The starting design was an antibody Fv modeled against a nuclear transport factor 2 family protein from Nocardiopsis. Its heavy chain (HC) lay mainly along a target helix, while its light chain (LC) reached neighboring helices and loops. The complexes were models, and every binding outcome was predicted from them rather than measured.

Target sequence: MPQSPGGPPPPPTSASVSSIGVEHALLSYLYLDRGDPDGYASLVDGAARFEHPGFPVAFGSEEAAALVLKCYGSSGIHRPRRVVAADGDVVVTGVLTRRAGGGDDQEFADLFAITEHGLLSSWRRYHRPTG

Starting design: VH: DVQLQESGPSLVKPSQTLSLTCSVTGDSIRLYRLSWIRKFPGNRLEYMGFVLSLGSTGYNPSLKSRISITRDTSKNQYYLDLNSVTTEDTATYYCANFMPKYWGQGTLVTVSA VL: DIVLTQSPATLSVTPGNSVSLSCRASQSINKNLHWYQQKSHESPRLLIKYASTSLSGIPSRFSGSGSGTDFTLSINSVETEDFGMYFCQQSYLMIKTFGGGTKLEIK

The two are predicted to dock like this:
């Protein structure tokens, strides 16, 4: 949805839920980069399913937070560039700026699904292969 | 390490607007979701509404025509305005951050003539 | 709107005995149910998150269980510092609701 300067936000509807989902997806990077599993888990639905290649599927908000922090916690700073939301999906693209000695910066795309109540219900990370 | 503190008048007359401030220390409020919650005499808790990190708000339908939650990121503060109060709005008012869950100490507001 | 019904409203217990507090949701909320303790003149204190996960620093005698619509907070071997109000809260919706509370008092 384009931002409407000067207009009030619409009443709670599918668009309002989508906006809440976008806020949760973006805030997830702040909690992730800070190493805050409780903050991260608070954004995730209790019946969520998070997955990442090479790891067991994480079920529920606490396992989801643990998985994402294990994969990308303390690995650098996530810098979102674009976000697109439609039909219960939120896609974020950006760059993970690695710590010194941690390798090159990594372009990423995250596909989140959100519940009808704005909580994150699934996550998949895609990245440009580096070799 | 995040602390929240409510402030505002302890007495408000009926039909006036109740205005409270929540001051946050220990972190920037751009990183927080903030809720206002009140506790009535008799120990009943009511969730009033929230404001998210980018400014989106949501309000309890029972209060929707009377409530406004705003923020000022330069002052690291959140605000509650509740219009047209009656004696039934007498309660202890809390600001709180959900997950991690931090609560202010609460401020009692009495609505009486 | 999600209604949380807590029972019993009041629970009188002799210290050393164990109790269970019930919270029932008007619709399934999965595990999005949290338990708070509030003592006189204090702010609520989160004890259990997501039905069964204890917060750091919470005594092990507190435990939570349940999913869907039926949830239980258990206190094994109640101590005198445990009396006060206990509330459940749902986070399934963005507008939270609280149960009516259970008052735990010393018999």

Numbering ran sequentially along each chain, and residues without an HC or LC tag belonged to the target. HC CDR-H2 gathered around Glu23, hydrogen bonding to it largely through backbone, and HC CDR-H1 met Leu27, Leu30, Arg34 and Ser42. LC Lys49 formed a salt bridge with Asp38, LC CDR-L2 touched Ala41, Ser61 and Glu62, and LC CDR-L3 rested against Ile20, His24 and His117.

The first mutant, HC p.Arg33Leu, replaced a CDR-H1 arginine that lay against target Leu27 and hydrogen bonded to Ser42. Computed binding went down. The leucine found no lasting partner, and the pose shifted, bringing other CDR-H1 residues into contact but costing HC Ser56 its backbone bond to Glu23. Arginine probably suited this spot because it combined a long aliphatic stem with a polar tip.

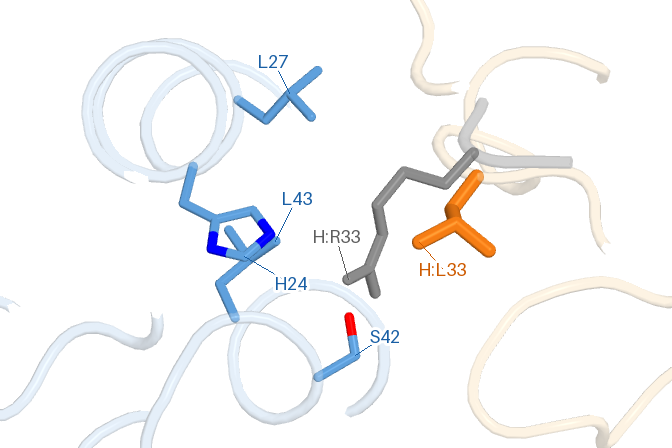
HC p.Arg33Leu near target His24, Leu27, Ser42 and Leu43, with the old side chain in gray, the new one in orange and target residues in blue. These views use one predicted model apiece and draw its polar contacts as dashes; the text follows the consensus of the predictions, so the two can differ.

HC p.Ile29Leu altered a CDR-H1 residue with no stable hold on the target. The predicted effect was positive, and this mutant became the running best. The leucine made no steady contact either, but the pose moved: HC Gly55 gained a backbone hydrogen bond to Glu23, and HC Ser56 settled against the same glutamate. The benefit seemed indirect, perhaps arising from how the loop packed.

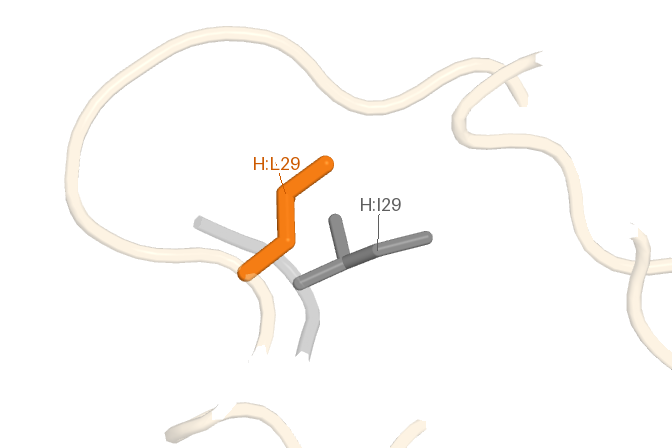
HC p.Ile29Leu, with no target residue near enough to draw.

In CDR-L3, LC p.Tyr92Arg removed a ring that by then rested on target Gly46. Computed binding rose, and the change was kept. The arginine formed a salt bridge with Asp45, so this acidic loop position apparently gained more from an opposite charge than the neighboring glycine had from an aromatic ring.

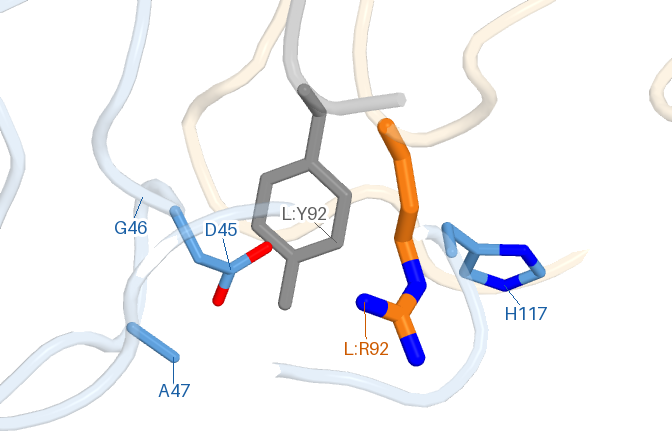
LC p.Tyr92Arg beside target Asp45, Gly46, Ala47 and His117.

HC p.Leu54Ile changed a CDR-H2 residue that both leaned on target Glu23 and bonded to it through its backbone. This was expected to hurt. Isoleucine still touched the glutamate, but the backbone bond disappeared, as did the bonds from HC Ser56, although HC Ser53 gained one. Branching next to the backbone may have disturbed the loop shape that cradled the carboxylate.

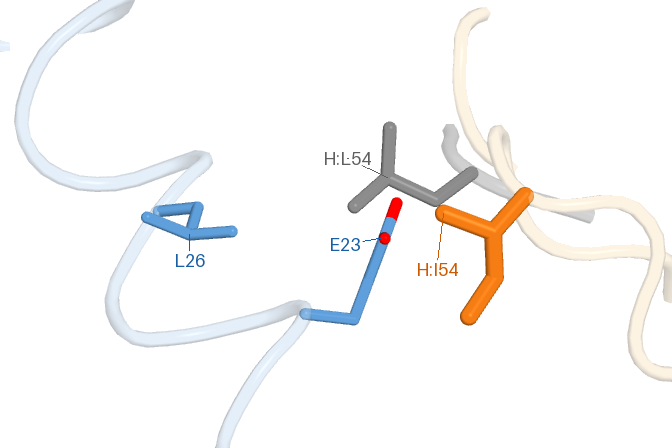
HC p.Leu54Ile with target Glu23 and Leu26.

LC p.Asn30Tyr enlarged a CDR-L1 residue that only grazed target Asp45 and Ala47. The predicted effect was positive, so it joined the running best. The tyrosine lay across Gly46 and Ala47, and LC Asn32 picked up a hydrogen bond to Ser61. Such small target residues plausibly left an open surface for a flat ring to cover.

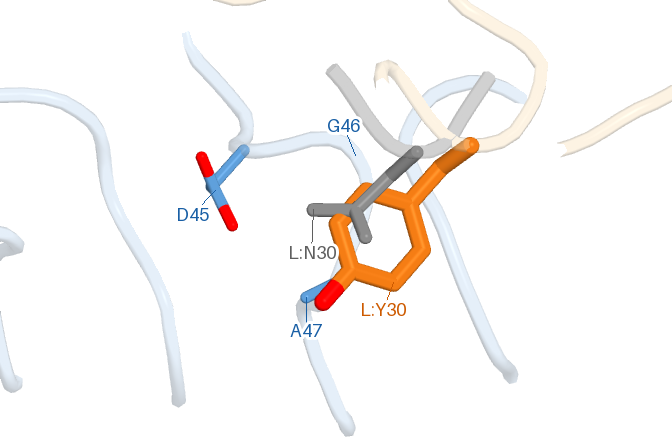
LC p.Asn30Tyr against target Asp45, Gly46 and Ala47.

LC p.Tyr50His exchanged the CDR-L2 tyrosine spanning target Ala41, Ser61 and Glu62. Computed binding fell sharply. Histidine reached only Glu62, and the bond between LC Asn32 and Ser61 was lost. The smaller, more polar ring probably could not bridge the two target helices.

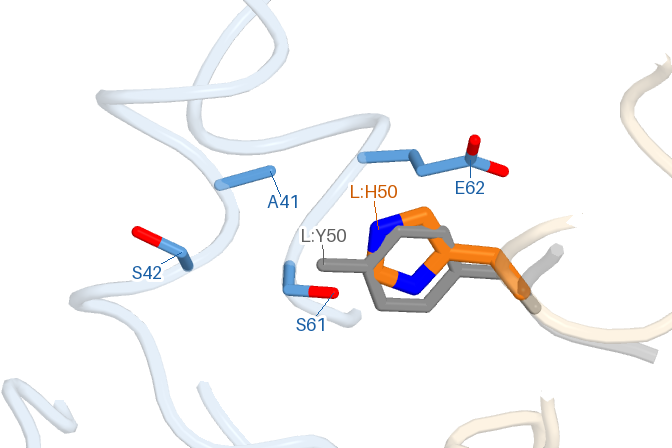
LC p.Tyr50His near target Ala41, Ser42, Ser61 and Glu62.

The next mutant, HC p.Leu29Val + LC p.Tyr50Val, combined a position lacking steady contacts with that same bridging tyrosine. Together the changes were expected to hurt, and neither was retained. HC Val29 stayed off the target, while LC Val50, like histidine, kept only Glu62. The HC added some packing, but the LC lost contacts with Gly46, Ser61 and Leu119. This fitted a need for a large ring at LC position 50, though the pairing left the blame unassigned.

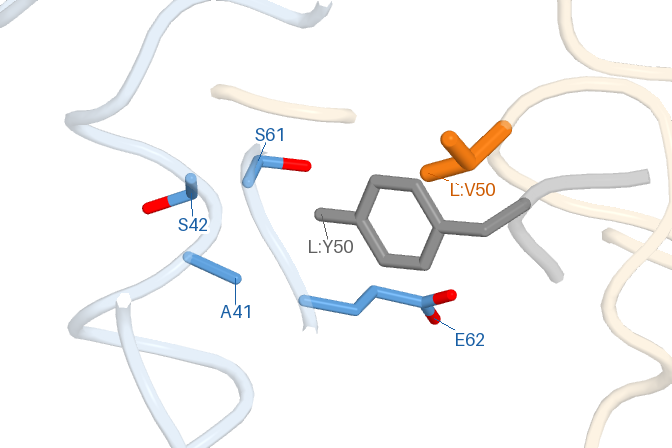
LC p.Tyr50Val with target Ala41, Ser42, Ser61 and Glu62.

HC p.Arg30Lys swapped one positive side chain for another at a CDR-H1 position that just brushed target Arg34. Computed binding stayed about level, and the running best stood. The lysine had no persistent contact, suggesting that neither residue contributed much.

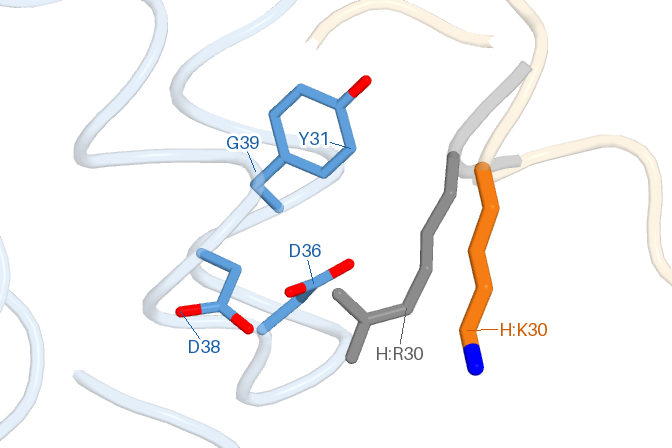
HC p.Arg30Lys with target Tyr31, Asp36, Asp38 and Gly39.

HC p.Asp27Ala removed a CDR-H1 aspartate that had paired with target Arg34 in the starting design but no longer held any steady contact. The predicted effect was neutral, and the change was not kept. Alanine also sat clear of the target. HC Phe98 gained packing on Asp38, Gly39 and Ser42 without a net benefit. By this stage the acidic side chain appeared dispensable.

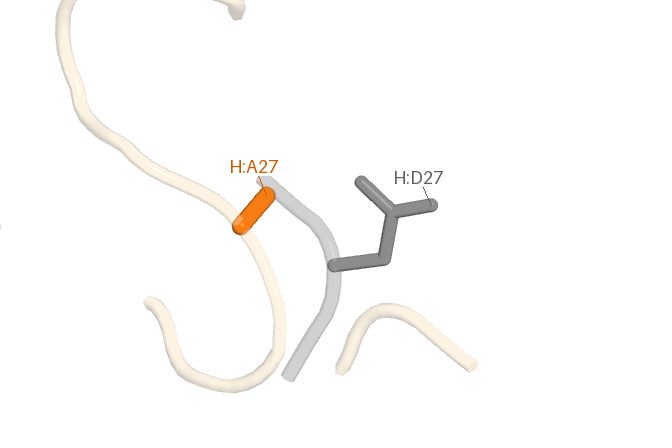
HC p.Asp27Ala, with the old binder laid onto the new pose and no target residue close enough to show.

In CDR-L2, LC p.Thr53Glu replaced a threonine that hydrogen bonded to target Glu62. It was expected to hurt badly. The new glutamate pressed against Glu62, placing negative charges side by side, and LC Tyr50 lost its contact with Ala41. Trading a hydrogen bond for repulsion was the likely cause.

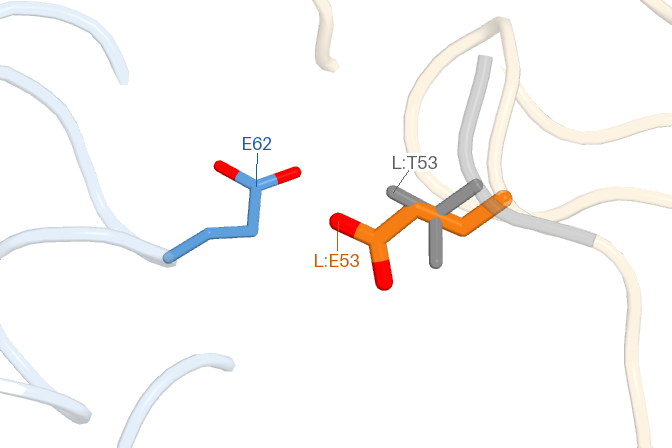
LC p.Thr53Glu next to target Glu62.

LC p.Asn32Ser + LC p.Met94Thr shortened an asparagine bonded to target Ser61 and a methionine lying on His24, His117 and Leu119. Computed binding went up, and both changes were carried forward. LC Ser32 only skimmed Gly46 and Ser61, whereas LC Thr94 hydrogen bonded to the backbone of His117 while still touching that residue and Leu119. HC Phe50 and HC Ser56 closed onto Ile20, and the latter also bonded to Ser19, although HC Arg33 lost a bond to Tyr31. The smaller side chains may have let the Fv seat more snugly, but neither was tested alone.

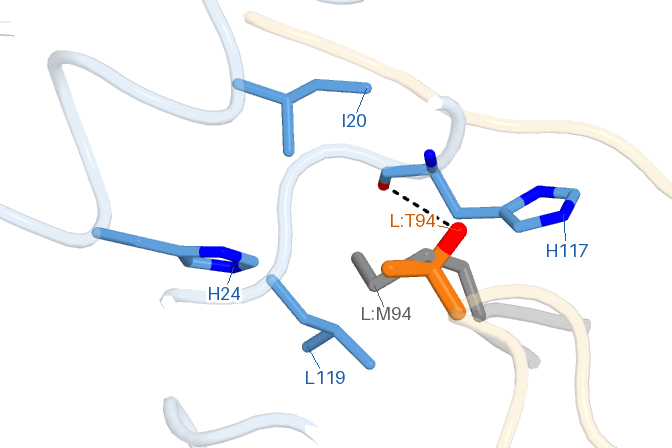
LC p.Met94Thr among target Ile20, His24, His117 and Leu119.

HC p.Leu54Ile + LC p.Thr53Val altered residues that hydrogen bonded to target Glu23 and Glu62, respectively. The predicted effect was negative. HC Ile54 again lacked the backbone bond to Glu23, and HC Gly55 lost its own. LC Val53, with no hydroxyl, scarcely reached Glu62, and HC Arg30 came close to the like-charged Arg34. Because the isoleucine had already lowered computed binding alone, any cost from the valine remained uncertain.

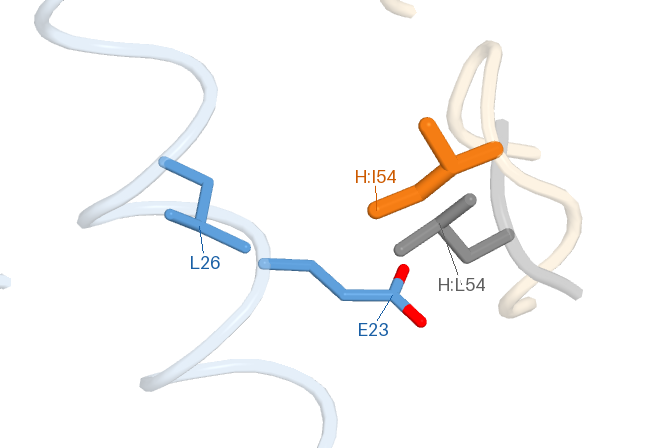
HC p.Leu54Ile in the paired mutant, with target Glu23 and Leu26.

HC p.Phe98Trp enlarged the CDR-H3 ring that now covered target Asp38, Gly39 and Ser42. Computed binding hardly moved, so phenylalanine stayed. Tryptophan hydrogen bonded to the backbone of Asp38 but packed on that residue alone, and HC Leu29 lost a contact it had acquired with Arg34. The new bond may simply have offset the lost packing.

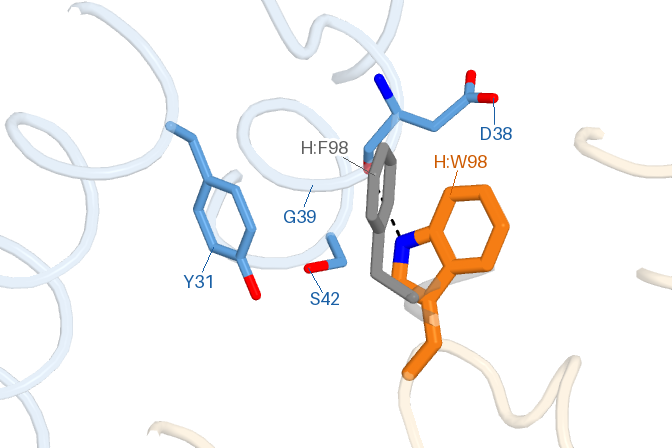
HC p.Phe98Trp near target Tyr31, Asp38, Gly39 and Ser42.

LC p.Leu93Phe changed a CDR-L3 leucine resting on target His117. It was expected neither to help nor to hurt and was set aside. Phenylalanine made the same contact, so the extra bulk apparently found nothing more to cover.

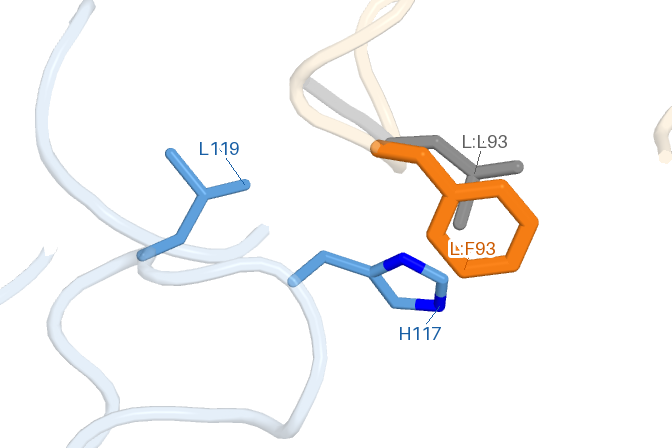
LC p.Leu93Phe beside target His117 and Leu119.

HC p.Tyr32Leu took away a CDR-H1 ring lying over target Leu27, Leu30 and Tyr31. The predicted effect was roughly neutral, leaving the running best unchanged. The leucine held no steady contact, and HC Leu29 and HC Phe98 also lost some packing. HC Leu31 moved onto Tyr31 and Arg34, which may have compensated.

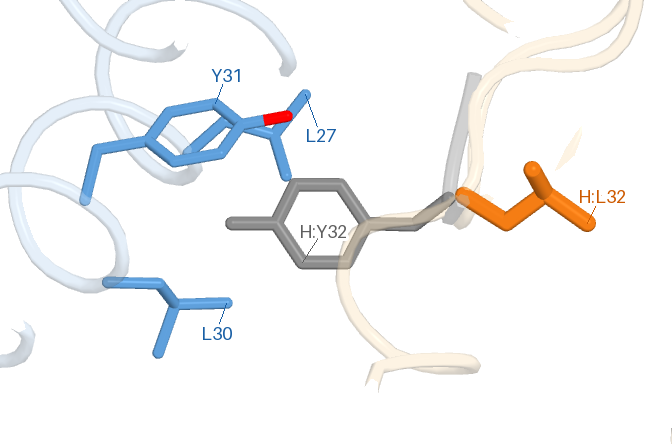
HC p.Tyr32Leu with target Leu27, Leu30 and Tyr31.

The best design overall carried HC p.Ile29Leu + LC p.Asn30Tyr + LC p.Asn32Ser + LC p.Tyr92Arg + LC p.Met94Thr. Its computed binding was far above that of the start, and its interface was modeled with confidence.

Final design: VH: DVQLQESGPSLVKPSQTLSLTCSVTGDSLRLYRLSWIRKFPGNRLEYMGFVLSLGSTGYNPSLKSRISITRDTSKNQYYLDLNSVTTEDTATYYCANFMPKYWGQGTLVTVSA VL: DIVLTQSPATLSVTPGNSVSLSCRASQSIYKSLHWYQQKSHESPRLLIKYASTSLSGIPSRFSGSGSGTDFTLSINSVETEDFGMYFCQQSRLTIKTFGGGTKLEIK

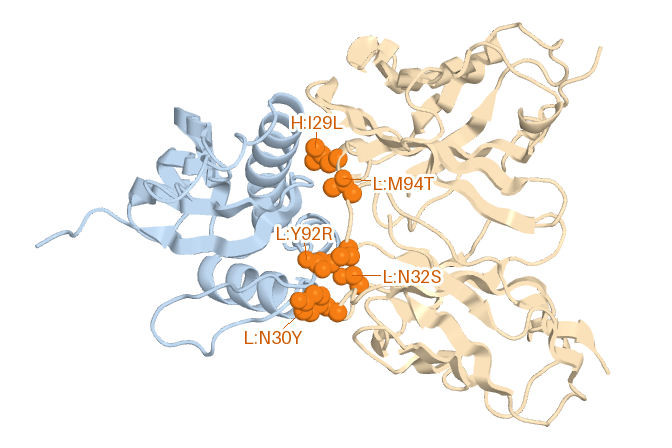
The whole final complex, with the target in pale blue, the binder in pale orange and side chains that differ from the start as orange spheres.

For this target, the predictions favored a CDR-H2 backbone wrapped around Glu23, with leucine at HC 54, and a long, polar-tipped arginine at HC 33 reaching Leu27 and Ser42. Leucine was preferred to isoleucine at HC 29. In the light chain they favored tyrosine at LC 50 across Ala41, Ser61 and Glu62, a hydroxyl at LC 53 facing Glu62, a positive charge at LC 92 opposite Asp45, and a ring at LC 30 over Gly46 and Ala47. Small polar residues at LC 32 and LC 94 were favored as a pair, while HC 27, 30, 32 and 98 and LC 93 tolerated the replacements tried. The changes to avoid were a negative charge beside Glu62, a smaller side chain at LC 50, a short nonpolar one at HC 33, and branching near the backbone at HC 54.